Biochemist: The target is 5-hydroxyisourate hydrolase from Otophysi: MGSSVKSGSPITTHVLNTGDGVPAARMALSLHRLDPSMAIWNLITTENTNEDGRCPGLITSDGFVPGMYKIRFETGQYWESLGKSSFYPYVEIVFTISDADQSCHVPLLVSRYSYSTYRGS

The starting design is a 68-residue minibinder: QEFQEIVNDLRNGNRALLEILEREKKGREFVISTYVGGPEELITPELERELDRLLSEFAREAAAILAQ

Here is the predicted structure of the unmutated complex.
Amino acid sequence: MGSSVKSGSPITTHVLNTGDGVPAARMALSLHRLDPSMAIWNLITTENTNEDGRCPGLITSDGFVPGMYKIRFETGQYWESLGKSSFYPYVEIVFTISDADQSCHVPLLVSRYSYSTYRGS
Amino acid sequence: QEFQEIVNDLRNGNRALLEILEREKKGREFVISTYVGGPEELITPELERELDRLLSEFAREAAAILAQ
Repeated sequence: MGSSVKSGSPITTHVLNTGDGVPAARMALSLHRLDPSMAIWNLITTENTNEDGRCPGLITSDGFVPGMYKIRFETGQYWESLGKSSFYPYVEIVFTISDADQSCHVPLLVSRYSYSTYRGS
Repeated sequence: QEFQEIVNDLRNGNRALLEILEREKKGREFVISTYVGGPEELITPELERELDRLLSEFAREAAAILAQ
């Protein structure tokens, strides 16, 4: 691989366990991009959130293109690992990137029976 | 029990969202989506009324922040 000096990740996330008031650490998630010609979701990466509920380096600027993306958060597994039940077995947030120079933050605030996300323009 | 937990969790989430809006509102528009779900016996008319009240309060507070 050539030079690796790049700006920060063009797609970022932050998962907060608002039910317990802590970051949602070690939650599994995956990032996909829609292949418009085949109408299928291509897996880009899988990660686990860190102790702060974040995934540094989720995707690099190399190969980042406009398109439709989704992040699948394994919320059910997360609650199960804490010995708790939850309503949503997982949460997917689908979003569009119109400009490869655009960065996108895709947050998730989650509890056992609810979740929220937001997007600033 | 679970009724109150759902209400408290939503209230806590709304508080976190208001703090984010206050910090990042300058020159920006925000779209916020919130979802609550549970088994039928848990989602009673009483719970729905409380959730509606919380949503209305949140919407008013968020609008006030965004209007600054």

How does it sit?

Structural biologist: Its strand pairs backbone to backbone with the target's, along target Y115, T117 and R119. Its first helix lies across target L109, Y118 and the S111 to Y113 loop. Every structure and binding verdict here comes from computation, not experiment.

Biochemist: The first step is N12->L, at a helix residue that grazes target T18. Is the binder predicted to hold on any differently?

Structural biologist: Not really, so the starting design stays. Leucine only brushes target T18 and G19, probably too lightly to matter.

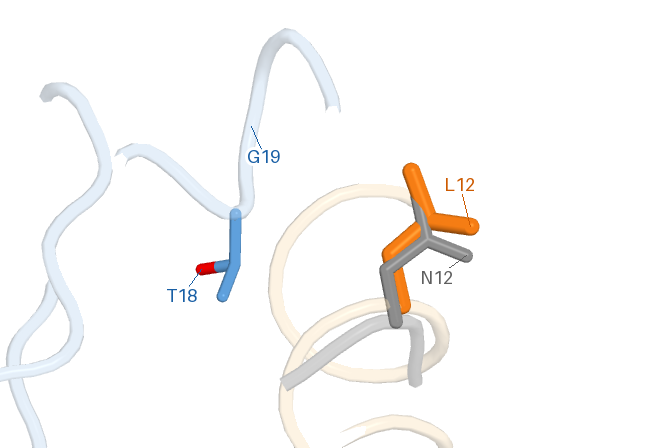
N12->L beside target T18 and G19, with the old side chain gray, the new one orange and target residues blue. Here and below, any dashes link polar atoms that lie close in one sampled model; the description keeps to bonds found in a majority of the models.

Biochemist: How would you classify N12->G with P39->L? Binder N12 grazes target T18, and P39, in a loop, skims target F87 and Y113.

Structural biologist: Affinity-reducing, by prediction. G12 still grazes T18, L39 rests on target Y113, and binder D9 gains hydrogen bonds to that target loop. Those gains don't explain the drop; adding glycine and removing proline may loosen the binder.

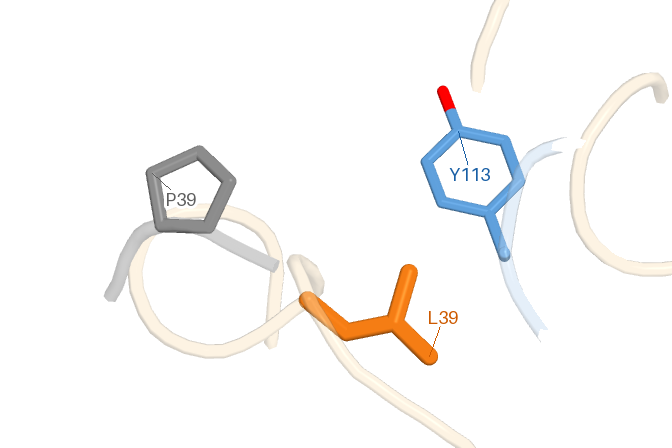
P39->L near target Y113, with the old binder laid onto the new pose.

Biochemist: Helix residue I20 leans on target Y118. Should I20->L make the binder stick better?

Structural biologist: No, predicted binding gets worse. Leucine still meets Y118, so perhaps its different branching fits the ring less well.

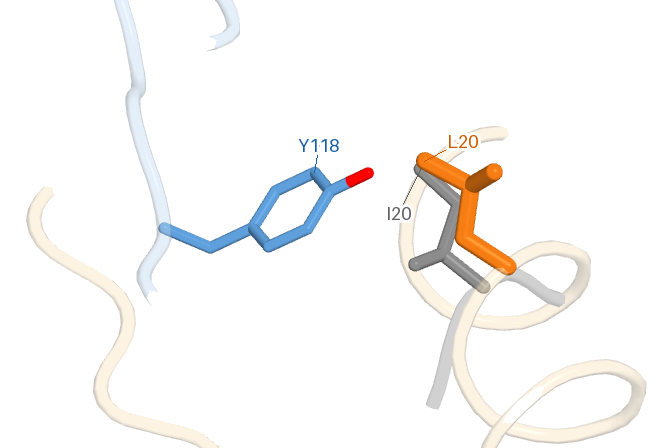
I20->L beside target Y118.

Biochemist: D9, on the same helix, sits against target S111. Does D9->N change the modelled hold?

Structural biologist: Yes, it weakens. Asparagine keeps that contact but lacks the negative charge, which may suit nearby target R112.

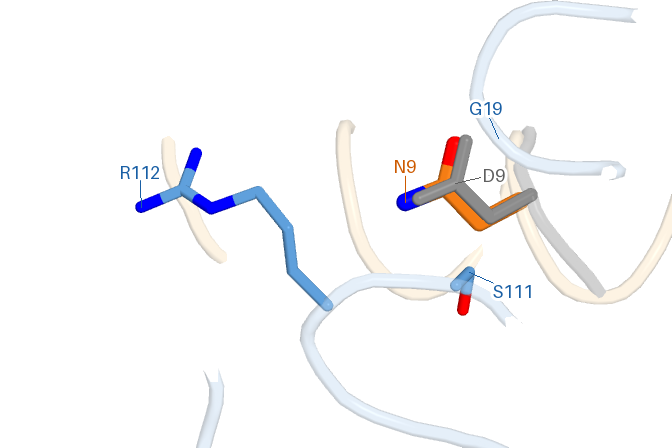
D9->N with target G19, S111 and R112.

Biochemist: What class is E2->V with I20->M? In the helix, E2 just reaches target Y113, while I20 rests on target Y118.

Structural biologist: Predicted to reduce affinity. V2 settles against Y113, and M20 spans target L16 and Y118. The added contact doesn't account for the loss, and neither edit can be blamed alone.

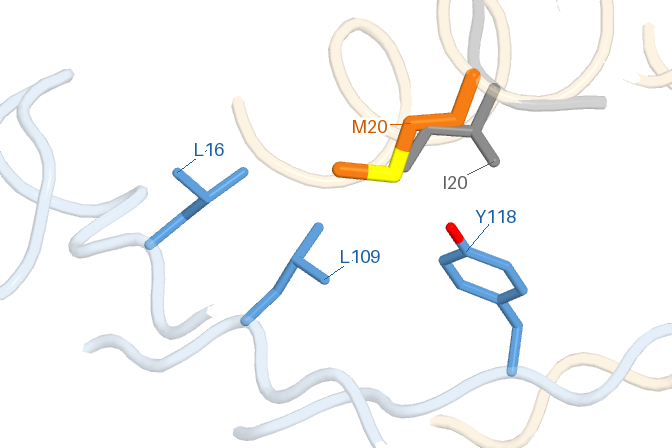
I20->M with target L16, L109 and Y118.

Biochemist: Strand residue V31 pairs with the backbone of target R119. Is V31->I expected to improve binding?

Structural biologist: No, it stays roughly where it was. The pairing persists, presumably indifferent to a slightly larger side chain.

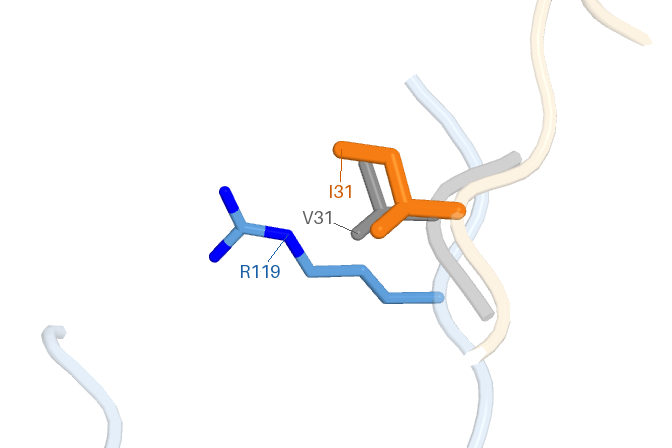
V31->I beside target R119.

Biochemist: Suppose we combine N12->L and I43->Y. Binder N12 grazes target T18, and loop residue I43 has no lasting target contact. Any difference in hold?

Structural biologist: Yes, it is predicted to hold better, making this the best design so far. L12 now nestles against target G19. Binder E2 hydrogen-bonds to target Y113, binder E5 packs against that ring as binder L42 leaves it, and binder D9 hydrogen-bonds to target S111. Y43 makes no steady contact, but since N12->L alone was neutral, it may help indirectly, by itself or with L12.

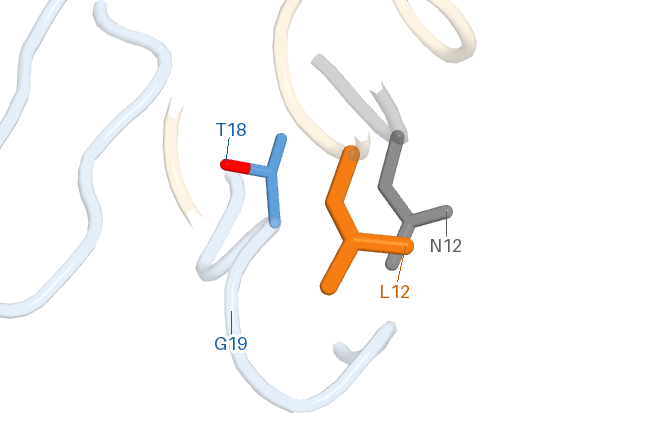
N12->L near target T18 and G19.

Biochemist: Building on that, classify S33->E. This strand serine pairs with the backbone of target T117.

Structural biologist: Neutral in the predictions, so serine stays. Glutamate makes the same backbone bond, which likely explains the tolerance.

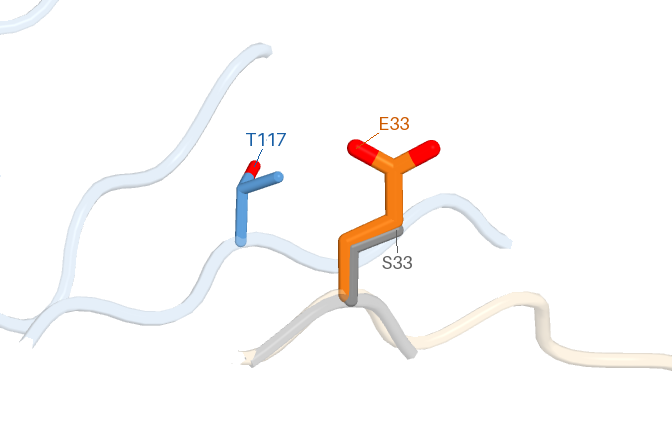
S33->E beside target T117.

Biochemist: Binder loop residue G38 lightly touches target F87 and Y113. Does G38->A help it stick?

Structural biologist: Yes, predicted binding improves, and the edit is carried forward. Alanine merely brushes F87, so contacts offer no explanation. It may steady the loop by restricting the backbone.

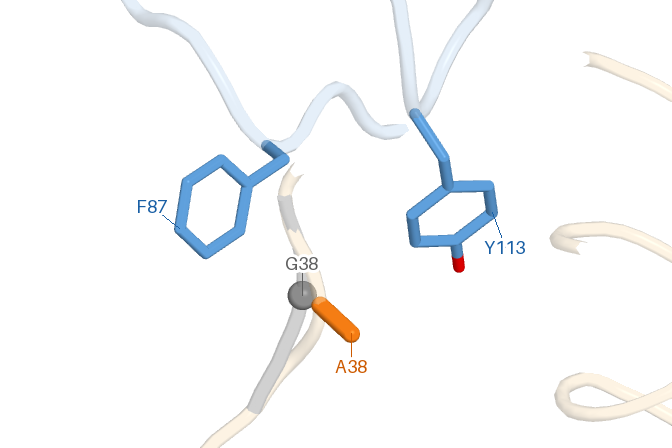
G38->A near target F87 and Y113.

Biochemist: Next come E5->A and D9->M. Helix residue E5 forms a salt bridge with target R112 and lies on target Y113. Binder D9 hydrogen-bonds to target S111 and the backbone of R112 and Y113. Does the grip change?

Structural biologist: Yes, the predicted grip is far weaker. A5 loses touch, and M9 lies against those residues without the hydrogen bonds. Binder L12 comes off target G19 and binder I20 off target L109, though binder I32 reaches target Y118. Losing the polar anchors is the likely cause, but I can't apportion it between the edits.

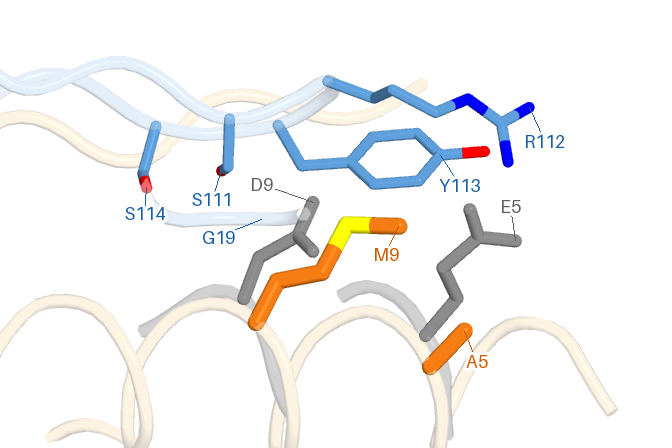
D9->M and E5->A with target G19, S111, R112, Y113 and S114.

Biochemist: Where does L10->R with V36->G fall? Helix residue L10 skims target S114, and strand residue V36 presses against it.

Structural biologist: Strongly affinity-reducing, as computed. The binder can't be placed reliably, so its new contacts are unknown. Arginine may bring charge into a tight space, glycine may destabilize the strand, or both.

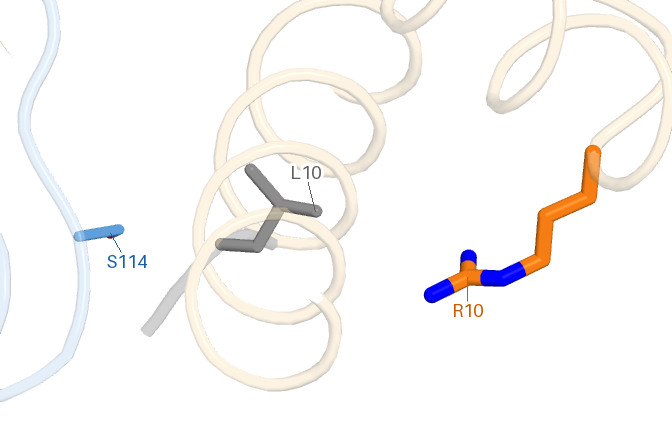
L10->R near target S114, with the variant laid onto the earlier design's pose.

Biochemist: Would L17->R with S33->A stick better? Helix residue L17 covers target L109, and binder S33 pairs with target T117.

Structural biologist: No, predicted binding is much worse, and no trustworthy pose emerges. I suspect the charge placed against hydrophobic L109, since binder position 33 tolerated glutamate, but neither edit is isolated.

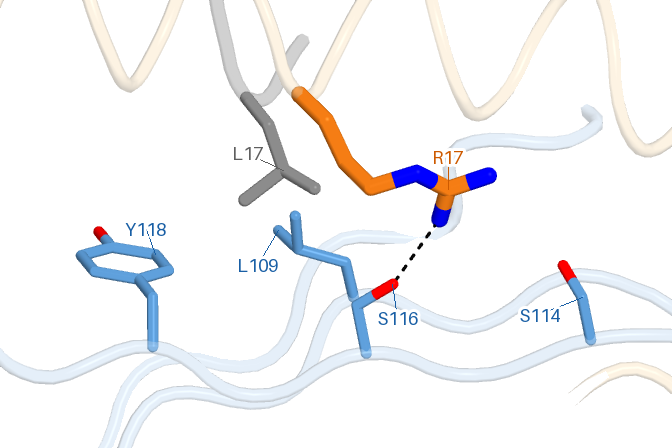
L17->R with target L109, S114, S116 and Y118.

Biochemist: Q1, at the binder's tip, has no regular contact with the target. Does Q1->S alter the hold?

Structural biologist: Yes, the modelled hold is better, and this becomes the best design so far. Serine has no steady contact either, so the interface doesn't explain it. It might cap the start of the helix.

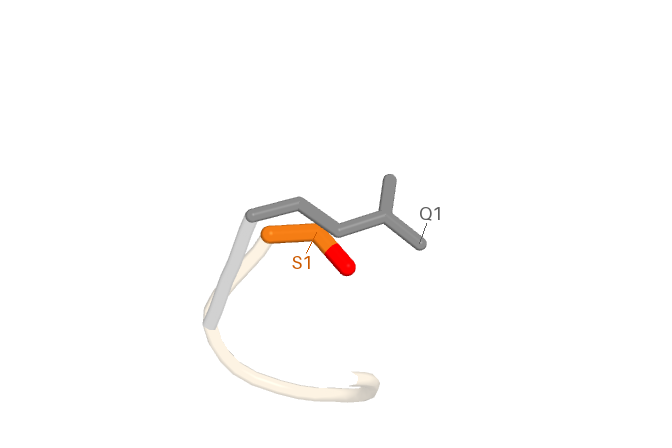
Q1->S, with no target residue close enough to draw.

Biochemist: How do you class S33->H, at the binder serine paired with target T117?

Structural biologist: Predicted neutral, and not kept. Histidine retains the backbone bond and also leans on T117. As with glutamate, the backbone seems to be what counts.

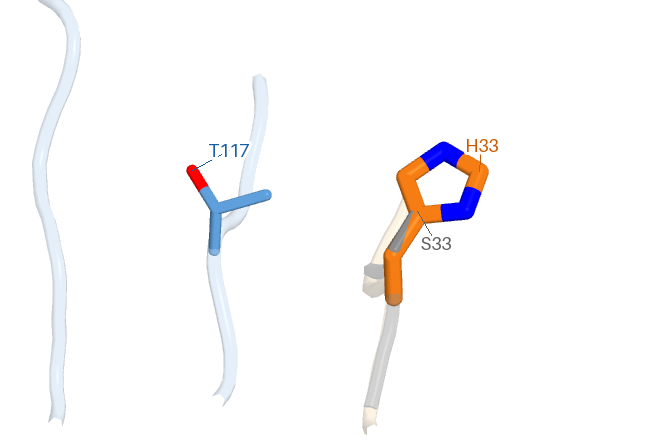
S33->H beside target T117.

Biochemist: Helix residue I6 packs against target Y113. Is I6->A expected to bind better?

Structural biologist: No, far worse. Alanine still touches Y113 and binder P39 moves against it, but binder E2 loses both its hydrogen bond and its packing there. Isoleucine's bulk probably seats the helix against the ring.

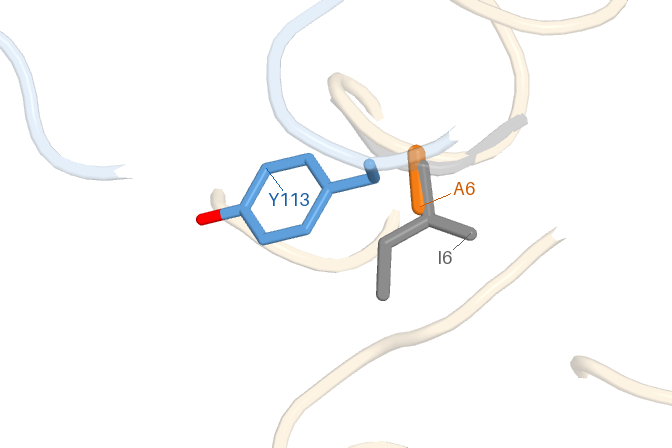
I6->A beside target Y113.

Biochemist: Helix residue E24 just reaches target Y118. With E24->R swapped in, is the predicted hold different?

Structural biologist: Not really, so glutamate stays. Arginine only grazes Y118 too, suggesting a peripheral position that accepts either charge.

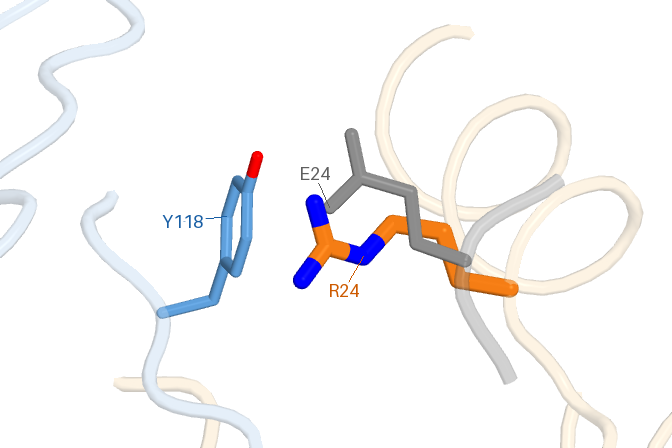
E24->R near target Y118.

Biochemist: Classify L12->F with F30->Y. Helix residue L12 sits on target G19, and strand residue F30 on target Y118 and G120.

Structural biologist: Neutral for computed affinity, so neither is kept. F12 only skims target T18 and G19, while Y30 preserves the packing. Either ring may serve at position 30, though the edits could offset each other.

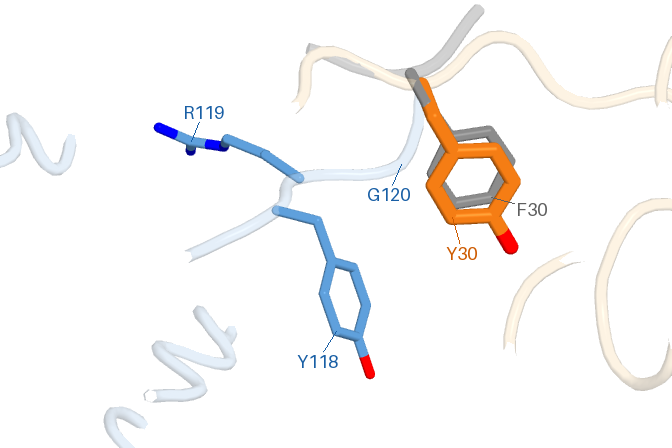
F30->Y with target Y118, R119 and G120.

Biochemist: Which design is best overall?

Structural biologist: The one carrying Q1->S, N12->L, G38->A and I43->Y: SEFQEIVNDLRLGNRALLEILEREKKGREFVISTYVGAPEELYTPELERELDRLLSEFAREAAAILAQ

It is predicted to bind far better than the start, with a confidently modelled interface.

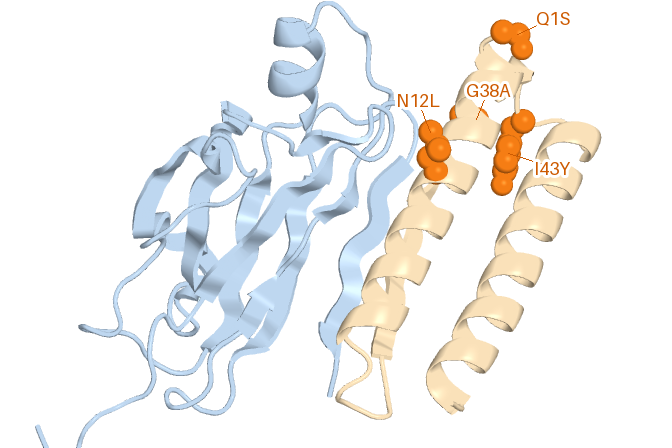
The whole final complex, with the target pale blue, the binder pale orange and side chains that differ from the start as orange spheres.

Biochemist: So what does this target want from a binder?

Structural biologist: The predictions favor a strand that pairs with the target's through binder V31, S33 and Y35, flanked by backbone bonds from E29 and G37. Side chains at 31 and 33 have some freedom. An aromatic at binder position 30 covers target Y118 and G120, binder T34 hydrogen-bonds to target S116, and binder V36 rests on target S114.

On the helix, they favor acidic E2, E5 and D9 around a bulky hydrophobic I6, all facing the target's S111 to Y113 loop, with single edits supporting D9 and I6 most directly. Further along, hydrophobic binder L17 and I20 cover target L109 and Y118, with isoleucine preferred at 20. Binder S1, A38 and the pairing of L12 with Y43 also help, perhaps largely by shaping the binder.

They argue against shrinking binder I6, neutralizing D9 or stripping the polar anchors. Arginine at binder 10 or 17 and glycine within the helix or strand also look risky, though that evidence comes only from paired edits.